Student: What is the target, and where does the binder sit?

Tutor: It is a carboxypeptidase-like regulatory domain-containing protein from Parasphingorhabdus sp., possibly just one domain. An antibody Fv covers several loops and neighboring strands. All structures and outcomes here are computed predictions, not experimental findings.

Student: The target sequence is: MNEPDLLIKGQVVGEDGHGIGQALVTVEGSVNFPEIAMITDDAGNFSVRLPLGDCTLQASAPDKRHGSLKICPRSGASFRIIVR

The starting Fv, numbered sequentially along each chain, is: VH: EVKLEESGGGLVQPGGSMKLSCAASGFTISSLPMDWVRQSPEKGLEWVAEIRSKSMNYATNYAESVKGRFTISRDDSRSVVYLQMNNLKPEDTGIYYCTGVDLIYWGQGTTLTVSS VL: DIVLTQSPASLAVSLGQRATISCRASESLQELFTDPLNWFQQKAGQPPKFLIYAADELYSGVPARFSGSGSGTDFSLIIHPVEEDDTAVYFCQQTKDSVLTFGGGTKLEIK

Predicted complex (target, then binder):
Amino acid sequence: MNEPDLLIKGQVVGEDGHGIGQALVTVEGSVNFPEIAMITDDAGNFSVRLPLGDCTLQASAPDKRHGSLKICPRSGASFRIIVR
Amino acid sequence: EVKLEESGGGLVQPGGSMKLSCAASGFTISSLPMDWVRQSPEKGLEWVAEIRSKSMNYATNYAESVKGRFTISRDDSRSVVYLQMNNLKPEDTGIYYCTGVDLIYWGQGTTLTVSS
Amino acid sequence: DIVLTQSPASLAVSLGQRATISCRASESLQELFTDPLNWFQQKAGQPPKFLIYAADELYSGVPARFSGSGSGTDFSLIIHPVEEDDTAVYFCQQTKDSVLTFGGGTKLEIK
């Protein structure tokens, strides 16, 4: 890991705003970005340690809905990923 | 080893211009926002400017006190960030820090003095 | 711009005791699940050093005697137990707005 990482918080939701439990969240970044995967809790929440910089969050719900969110976080940012 | 090294500071008269450089090594800046922050005894720490990555279209933001006079730019292939400062005023006097990774990495600073 | 007001401007704390530094924001900093309020330490002759982010998250390598608390508009940096190495100026800083701002600083001395 070439860069410091920070704890980032987020939530996976449907289009109605309802949290999606047991969704798979993965992170795709630039060169040297670590491979990261995690599972949301019953309310759709997740947290992950990430290097700060451009990356894409991908969410896959158990019912096969999918969402993607491109981010460039600053410290203290939090995110909501919508699956469709 | 992560390093940010500022250069280009010095003494300049009011109304003058100066260009600061920041060389980054030990990490890749191309996917990161980069900032300039200055510090003076009178105003303390003061954020000056931000430039976003290429994927964010190199978007810039400036503190109101420098808008229209300062221009932040970057050359990712050389791992360098610049701050062009025009129409300098005595209140611009201070230590200028280059910062990266959301103000986690700081250089040692370069001093600008704007005085007659 | 979001104004951050720190208090006190300076304080002296006995070795081993608790130091509490306050930061008040001119508007709520809360976003979704976090408060984007950071704390920095600056020792004489050095650039600021990143300590705490998101109000209460300790940055890697920072001693556990540092902690942050608060939400919305009122935040605190707590150092307990205070050590001689903690003599520095402490700044709060917000990243909620695209225009970043710092508090005016609080000078901590160990008496």
């Amino acid at each position: 890991m070439n860069e410091p990482d920070l704890l980032i918080k987020g939530q996976v939701v449907g289009e109605d705003g309802h949290g999606i439990g047991q969704a798979l969240v993965t992170v795709e970044g630039s060169v040297n970005f670590p491979e990261i995967a995690m599972i949301t809790d019953d309310a759709g929440n997740f947290s992950v340690r990430l290097p700060l910089g451009d990356c894409t969050l991908q969410a896959s719900a158990p019912d096969k809905r999918h969402g993607s969110l491109k981010i460039c976080p600053r410290s203290g940012a939090s995110f909501r990923i919508i699956v469709r | 080893e992560v390093k940010l090294e500022e250069s280009g500071g010095g003494l300049v008269q009011p109304g003058g211009s100066m260009k600061l450089s920041c060389a980054a090594s030990g990490f890749t800046i191309s996917s990161l926002p980069m900032d300039w922050v200055r510090q003076s005894p009178e105003k303390g720490l003061e954020w000056v400017a931000e430039i976003r990555s290429k994927s964010m279209n190199y978007a810039t933001n400036y503190a109101e006190s420098v808008k229209g006079r300062f221009t932040i730019s970057r050359d990712d292939s050389r791992s360098v960030v610049y701050l062009q400062m025009n129409n300098l005023k005595p209140e611009d006097t201070g230590i200028y820090y280059c910062t990266g990774v959301d103000l986690i990495y700081w250089g040692q600073g370069t001093t600008l003095t704007v005085s007659s | 711009d979001i104004v951050l007001t720190q208090s006190p401007a300076s304080l002296a704390v006995s070795l081993g005791q608790r130091a509490t530094i306050s930061c008040r924001a001119s508007e709520s900093l809360q976003e979704l699940f976090t408060d984007p309020l950071n704390w920095f330490q600056q020792k004489a002759g050095q650039p600021p050093k990143f300590l705490i982010y998101a109000a209460d998250e300790l940055y890697s390598g920072v001693p556990a005697r540092f902690s942050g608390s608060g939400s919305g508009t009122d935040f605190s940096l707590i150092i307990h137990p205070v050590e001689e190495d903690d003599t520095a100026v402490y700044f709060c800083q917000q990243t909620k707005d695209s225009v970043l701002t710092f508090g005016g600083g609080t000078k901590l001395e160990i008496k």

Classify the predicted effect of heavy M56R with light L32Y: enhancing, neutral or detrimental?

Tutor: Strongly detrimental. Originally, heavy M56 rests on target C72, and light L32 on target S78 and F79. The mutant has no reliable pose, so neither substitution can be singled out.

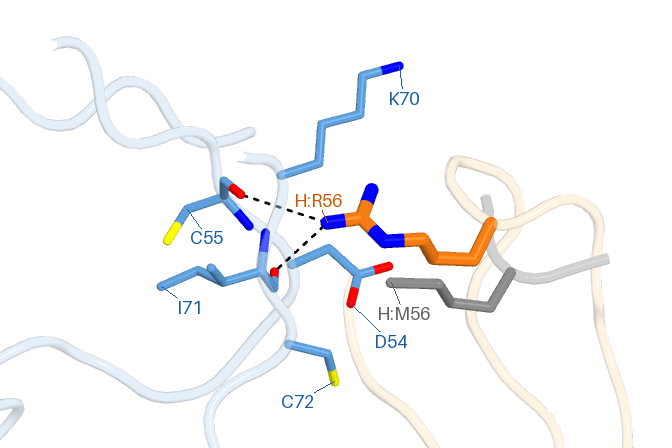
Heavy M56R near target D54, K70 and C72, with the old side chain gray, the new orange and the target blue. Each close-up shows one of several predicted models, with close polar atoms joined by dashes; the text follows the consensus of the predictions, so the two can differ.

Student: Would you expect heavy F27L to loosen the hold?

Tutor: No, the predicted hold is about the same. This CDR-H1 phenylalanine makes no lasting target contact, and leucine only grazes target E3.

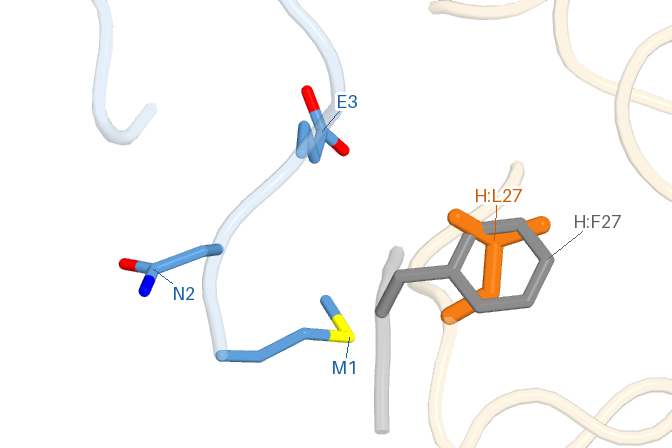
Heavy F27L near target M1, N2 and E3.

Student: If the running best acquires heavy M56F, which way does binding move?

Tutor: Upward, in the prediction. Methionine at this CDR-H2 position meets only target C72, while phenylalanine also covers D54, K70 and I71. A broad ring seems to fit this patch better. This becomes the running best.

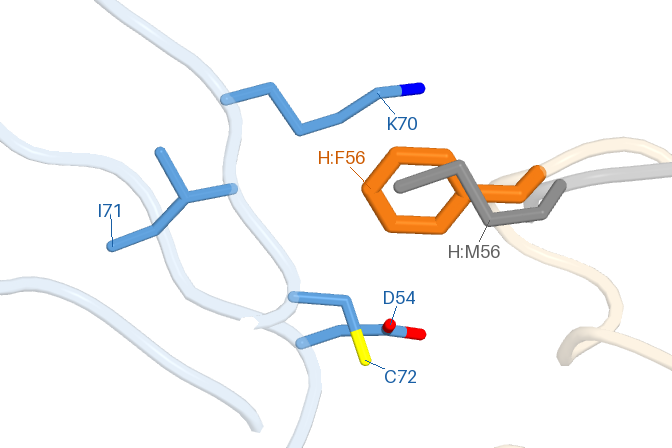
Heavy M56F beside target D54, K70, I71 and C72.

Student: Is heavy V101R tighter or looser than the running best?

Tutor: Looser, as modelled. In CDR-H3, valine sits against target P4 and L52. Arginine keeps L52, forms a salt bridge with E3 and hydrogen-bonds to P4's backbone. But heavy I104 and Y105 leave target P4, and light T95 leaves target R74, which may outweigh the gains.

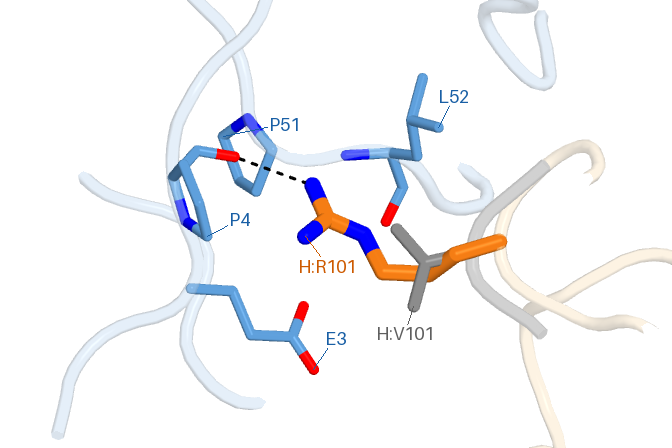
Heavy V101R among target E3, P4 and L52.

Student: How does binding shift with heavy F56V and light F33I?

Tutor: It is predicted to shift downward. Valine gives up the ring's patch, just brushing target D54. In CDR-L1, isoleucine keeps target G10 and S78 but trades Q11 for K9. Losing either ring could be responsible.

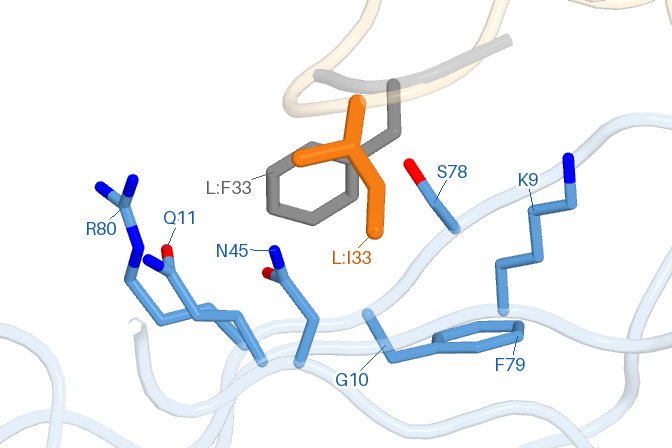
Light F33I near target K9, G10, Q11 and S78.

Student: Say we introduce heavy D102S and light Y53L. Gain, loss or no real change?

Tutor: A large predicted loss, with no dependable pose. Heavy D102 pairs with target R74 and hydrogen-bonds to S75; light Y53, in the framework, lies on target L6 and S75 and bonds to L7's backbone. Removing the charge, the phenol or both may undo the interface.

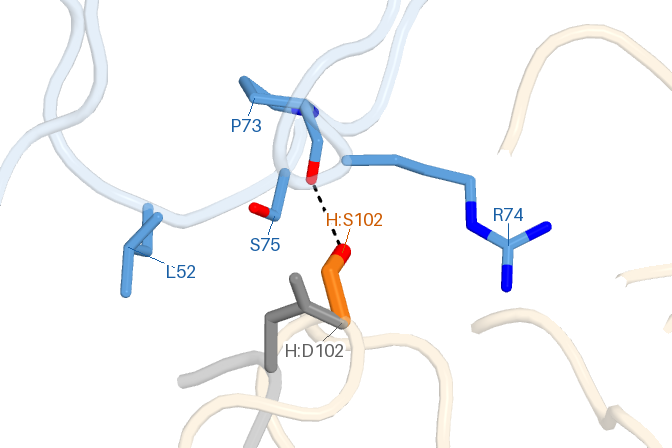
Heavy D102S near target R74 and S75.

Student: How would you classify heavy D35E?

Tutor: Detrimental, by prediction. The aspartate only just reaches target R74 in the running best, and glutamate holds no steady contact. Light L100 also loses target R74, although light E57 gains a salt bridge to target K9. The longer acid may disturb the fit around R74.

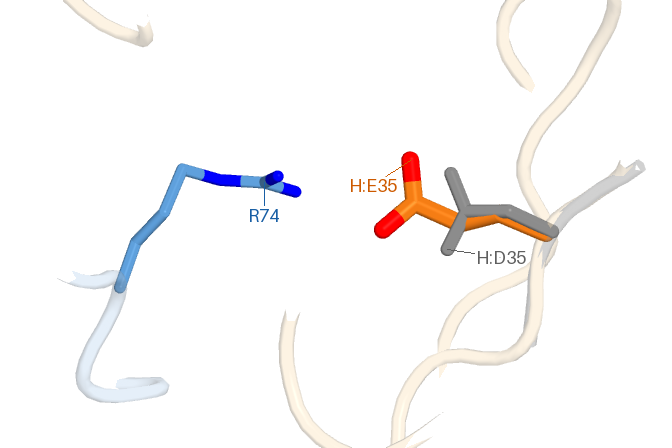
Heavy D35E near target R74.

Student: Would you expect heavy P33L with heavy V101R to loosen the hold?

Tutor: No, they are predicted to tighten it, and both carry forward. In CDR-H1, proline touches target C72, whereas leucine lies against R74. Arginine again reaches target E3 and P4's backbone, and heavy R52 gains a bond to target C72's backbone. Since heavy V101R alone fares worse, the leucine makes the difference in this pairing, perhaps by supporting target R74.

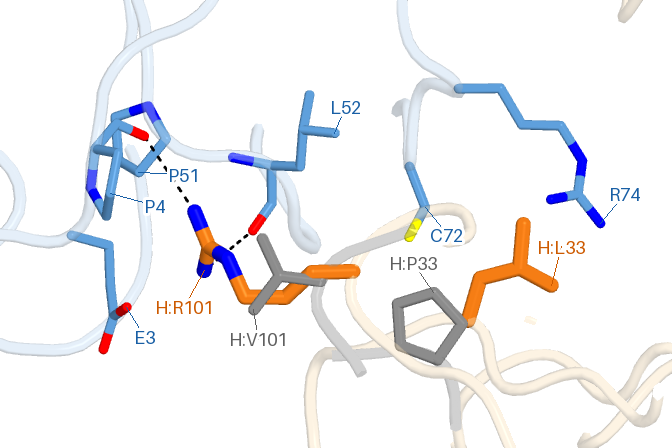
Heavy P33L and V101R with target E3, P4, C72 and R74.

Student: Suppose the running best acquires heavy S31G and light Y53W. Which way does binding go?

Tutor: Sharply downward, as computed. Glycine keeps the backbone hydrogen bond with target D54 but loses serine's packing there. Tryptophan still covers target L6, L7 and S75 but lacks tyrosine's bond to L7's backbone. Either loss could matter.

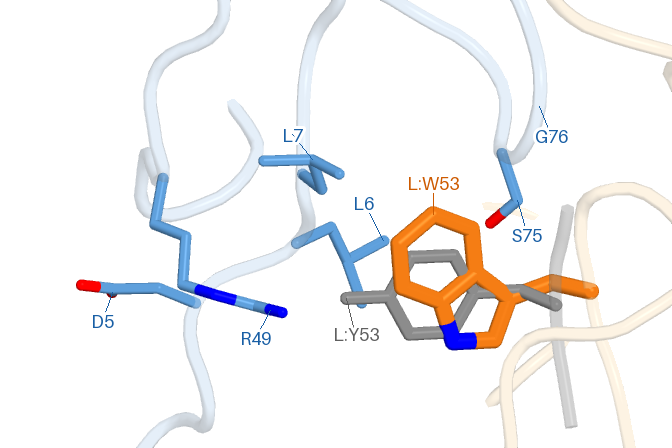
Light Y53W beside target L6, L7 and S75.

Student: Is heavy S53T with light A54W tighter or looser?

Tutor: Much looser, in the prediction. Threonine keeps serine's hydrogen bond to target D54 and adds packing. In CDR-L2, alanine skims target G76, while tryptophan spreads across L7, K9 and G76 to S78. Meanwhile light E31 and L32 lose target S78, so the bulk may displace CDR-L1, though threonine's share is unknown.

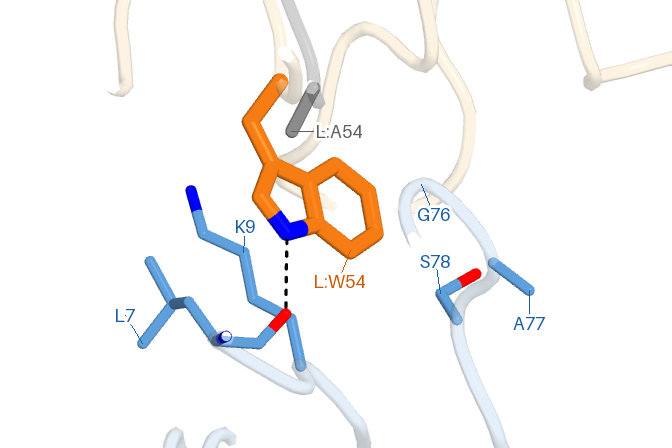
Light A54W near target L7, K9, G76 and S78.

Student: Does binding shift with heavy F56R and light L32I?

Tutor: It shifts far downward in the model. Arginine bonds to target I71's backbone but loses the ring's contact with C72, and heavy R52 and S55 lose hydrogen bonds. Isoleucine keeps target S78 and F79, adding R80. A positive charge beside target K70 may be unfavorable, but both mutants with heavy R56 also change light L32.

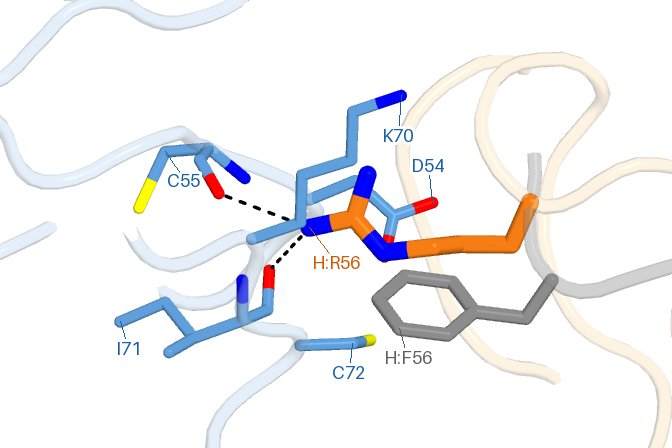
Heavy F56R beside target D54, K70, I71 and C72.

Student: Say we make light F33Y. Gain or loss?

Tutor: No real change is predicted. Here either ring rests on target N45, and the added hydroxyl finds no hydrogen-bond partner on the target.

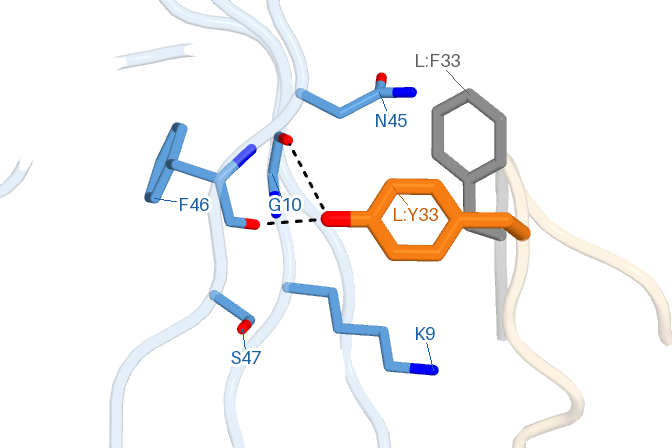
Light F33Y near target K9, G10 and N45.

Student: Is heavy E50D enhancing, neutral or detrimental?

Tutor: Neutral, as computed. Both acids form a salt bridge with target R74, so charge seems to matter more than length at this CDR-H2 position.

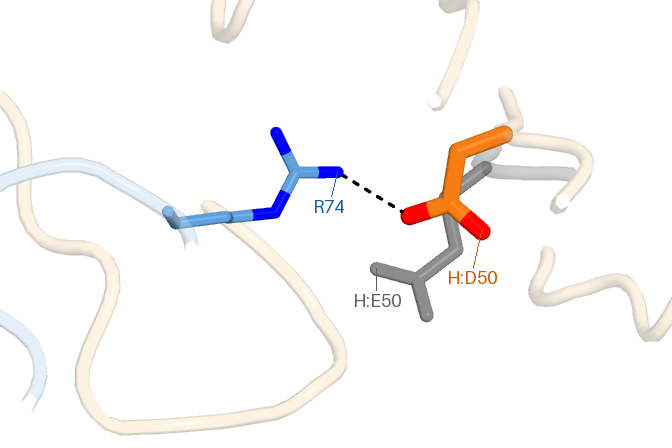
Heavy E50D beside target R74.

Student: Would heavy F56W with light T95N loosen the hold?

Tutor: No, the modelled hold tightens, and this becomes the running best. Tryptophan still covers target K70, I71 and C72, and its ring NH allows a hydrogen bond to D54. In CDR-L3, asparagine keeps threonine's contacts with target R74 and the S75 backbone, adding a bond to S75's side chain. Either or both may help.

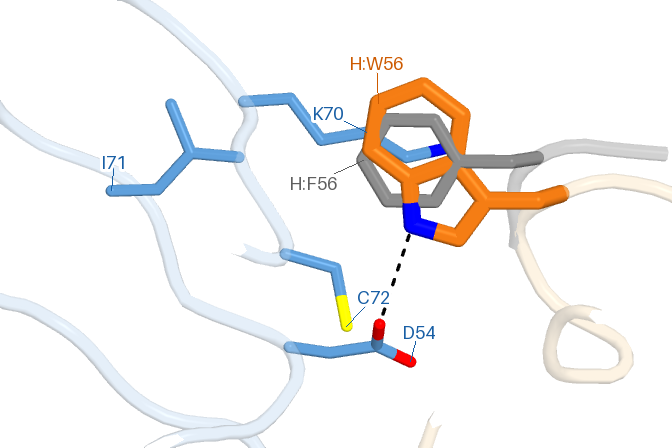
Heavy F56W beside target D54, K70, I71 and C72.

Student: If it then acquires light T34S and light Y53D, where does binding move?

Tutor: Downward, the prediction says. Serine keeps the bond to target G76's backbone but loses threonine's packing on K9. Aspartate retains target L6 and bonds to G76, but gives up tyrosine's contacts with L7, S75 and R49. Both smaller side chains cover less, which may explain the decline.

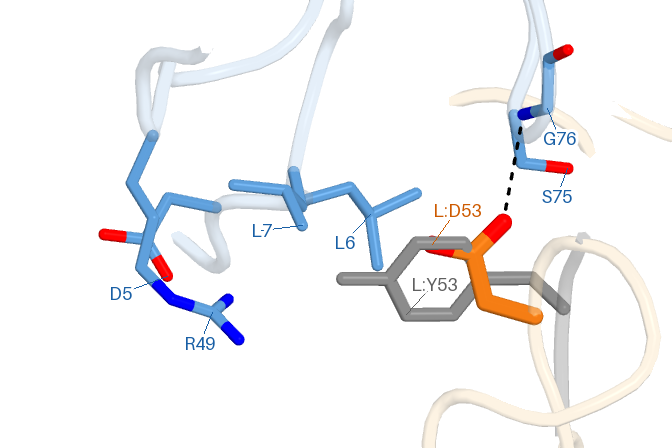
Light Y53D near target L6, L7, R49 and G76.

Student: Relative to the running best, is heavy S55D tighter or looser?

Tutor: Neither; predicted affinity is about equal. Serine's hydrogen bond to target D54 gives way to neighboring like charges, while the backbone bond to target K70 survives. The contacts don't explain why this costs so little.

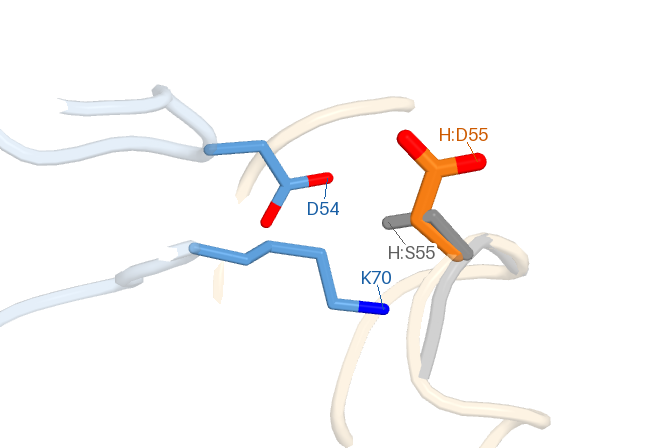
Heavy S55D between target D54 and K70.

Student: How does binding shift with heavy R52K and heavy R101W?

Tutor: It hardly shifts in the model. Heavy R52 only grazes target C72, and lysine makes no lasting contact. Tryptophan exchanges arginine's salt bridge with target E3 and backbone bond to L52 for packing across E3, P4, P51 and L52, possibly an even trade.

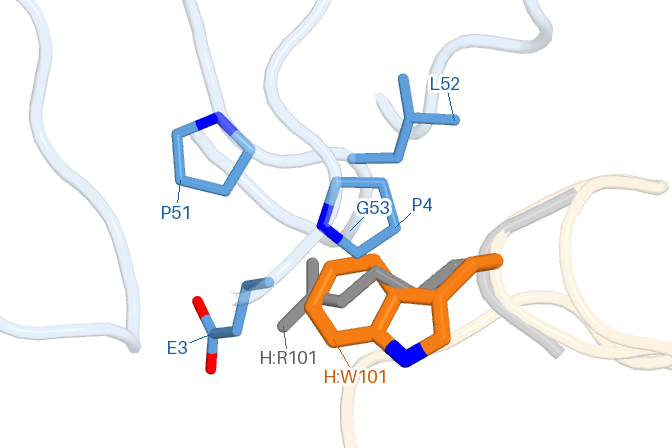
Heavy R101W among target E3, P4, P51 and L52.

Student: Which design is best overall?

Tutor: The one carrying heavy P33L, M56W and V101R with light T95N. It is predicted to bind far better than the start, with a confidently modelled interface: VH: EVKLEESGGGLVQPGGSMKLSCAASGFTISSLLMDWVRQSPEKGLEWVAEIRSKSWNYATNYAESVKGRFTISRDDSRSVVYLQMNNLKPEDTGIYYCTGRDLIYWGQGTTLTVSS VL: DIVLTQSPASLAVSLGQRATISCRASESLQELFTDPLNWFQQKAGQPPKFLIYAADELYSGVPARFSGSGSGTDFSLIIHPVEEDDTAVYFCQQNKDSVLTFGGGTKLEIK

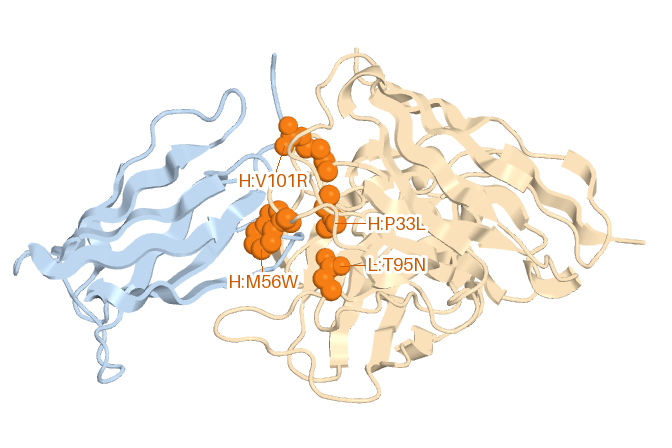
The final complex, target pale blue and binder pale orange, with side chains that differ from the start as orange spheres.

Student: So what does this target want from a binder?

Tutor: The predictions favor acids around target R74, at heavy D35, E50 and D102, with heavy L33 and light L100 packed alongside. Target S75 takes hydrogen bonds from heavy D102 and light N38 and N95. Heavy 56 favors a large aromatic over target K70 to C72, with small heavy serines bonding to target D54 nearby. Light Y53 supplies both a ring and a hydroxyl at target L6 and L7, while light L32 and F33 cover the strand around target S78. Arginine or tryptophan can serve at heavy 101, though arginine succeeds only alongside heavy L33.

Avoid lengthening heavy D35. With less certainty, because these substitutions come in pairs, avoid replacing light Y53 or heavy D102, putting valine or arginine at heavy 56, or adding bulk at light 54. Extra contacts can come with weaker predicted binding when neighboring residues lose theirs.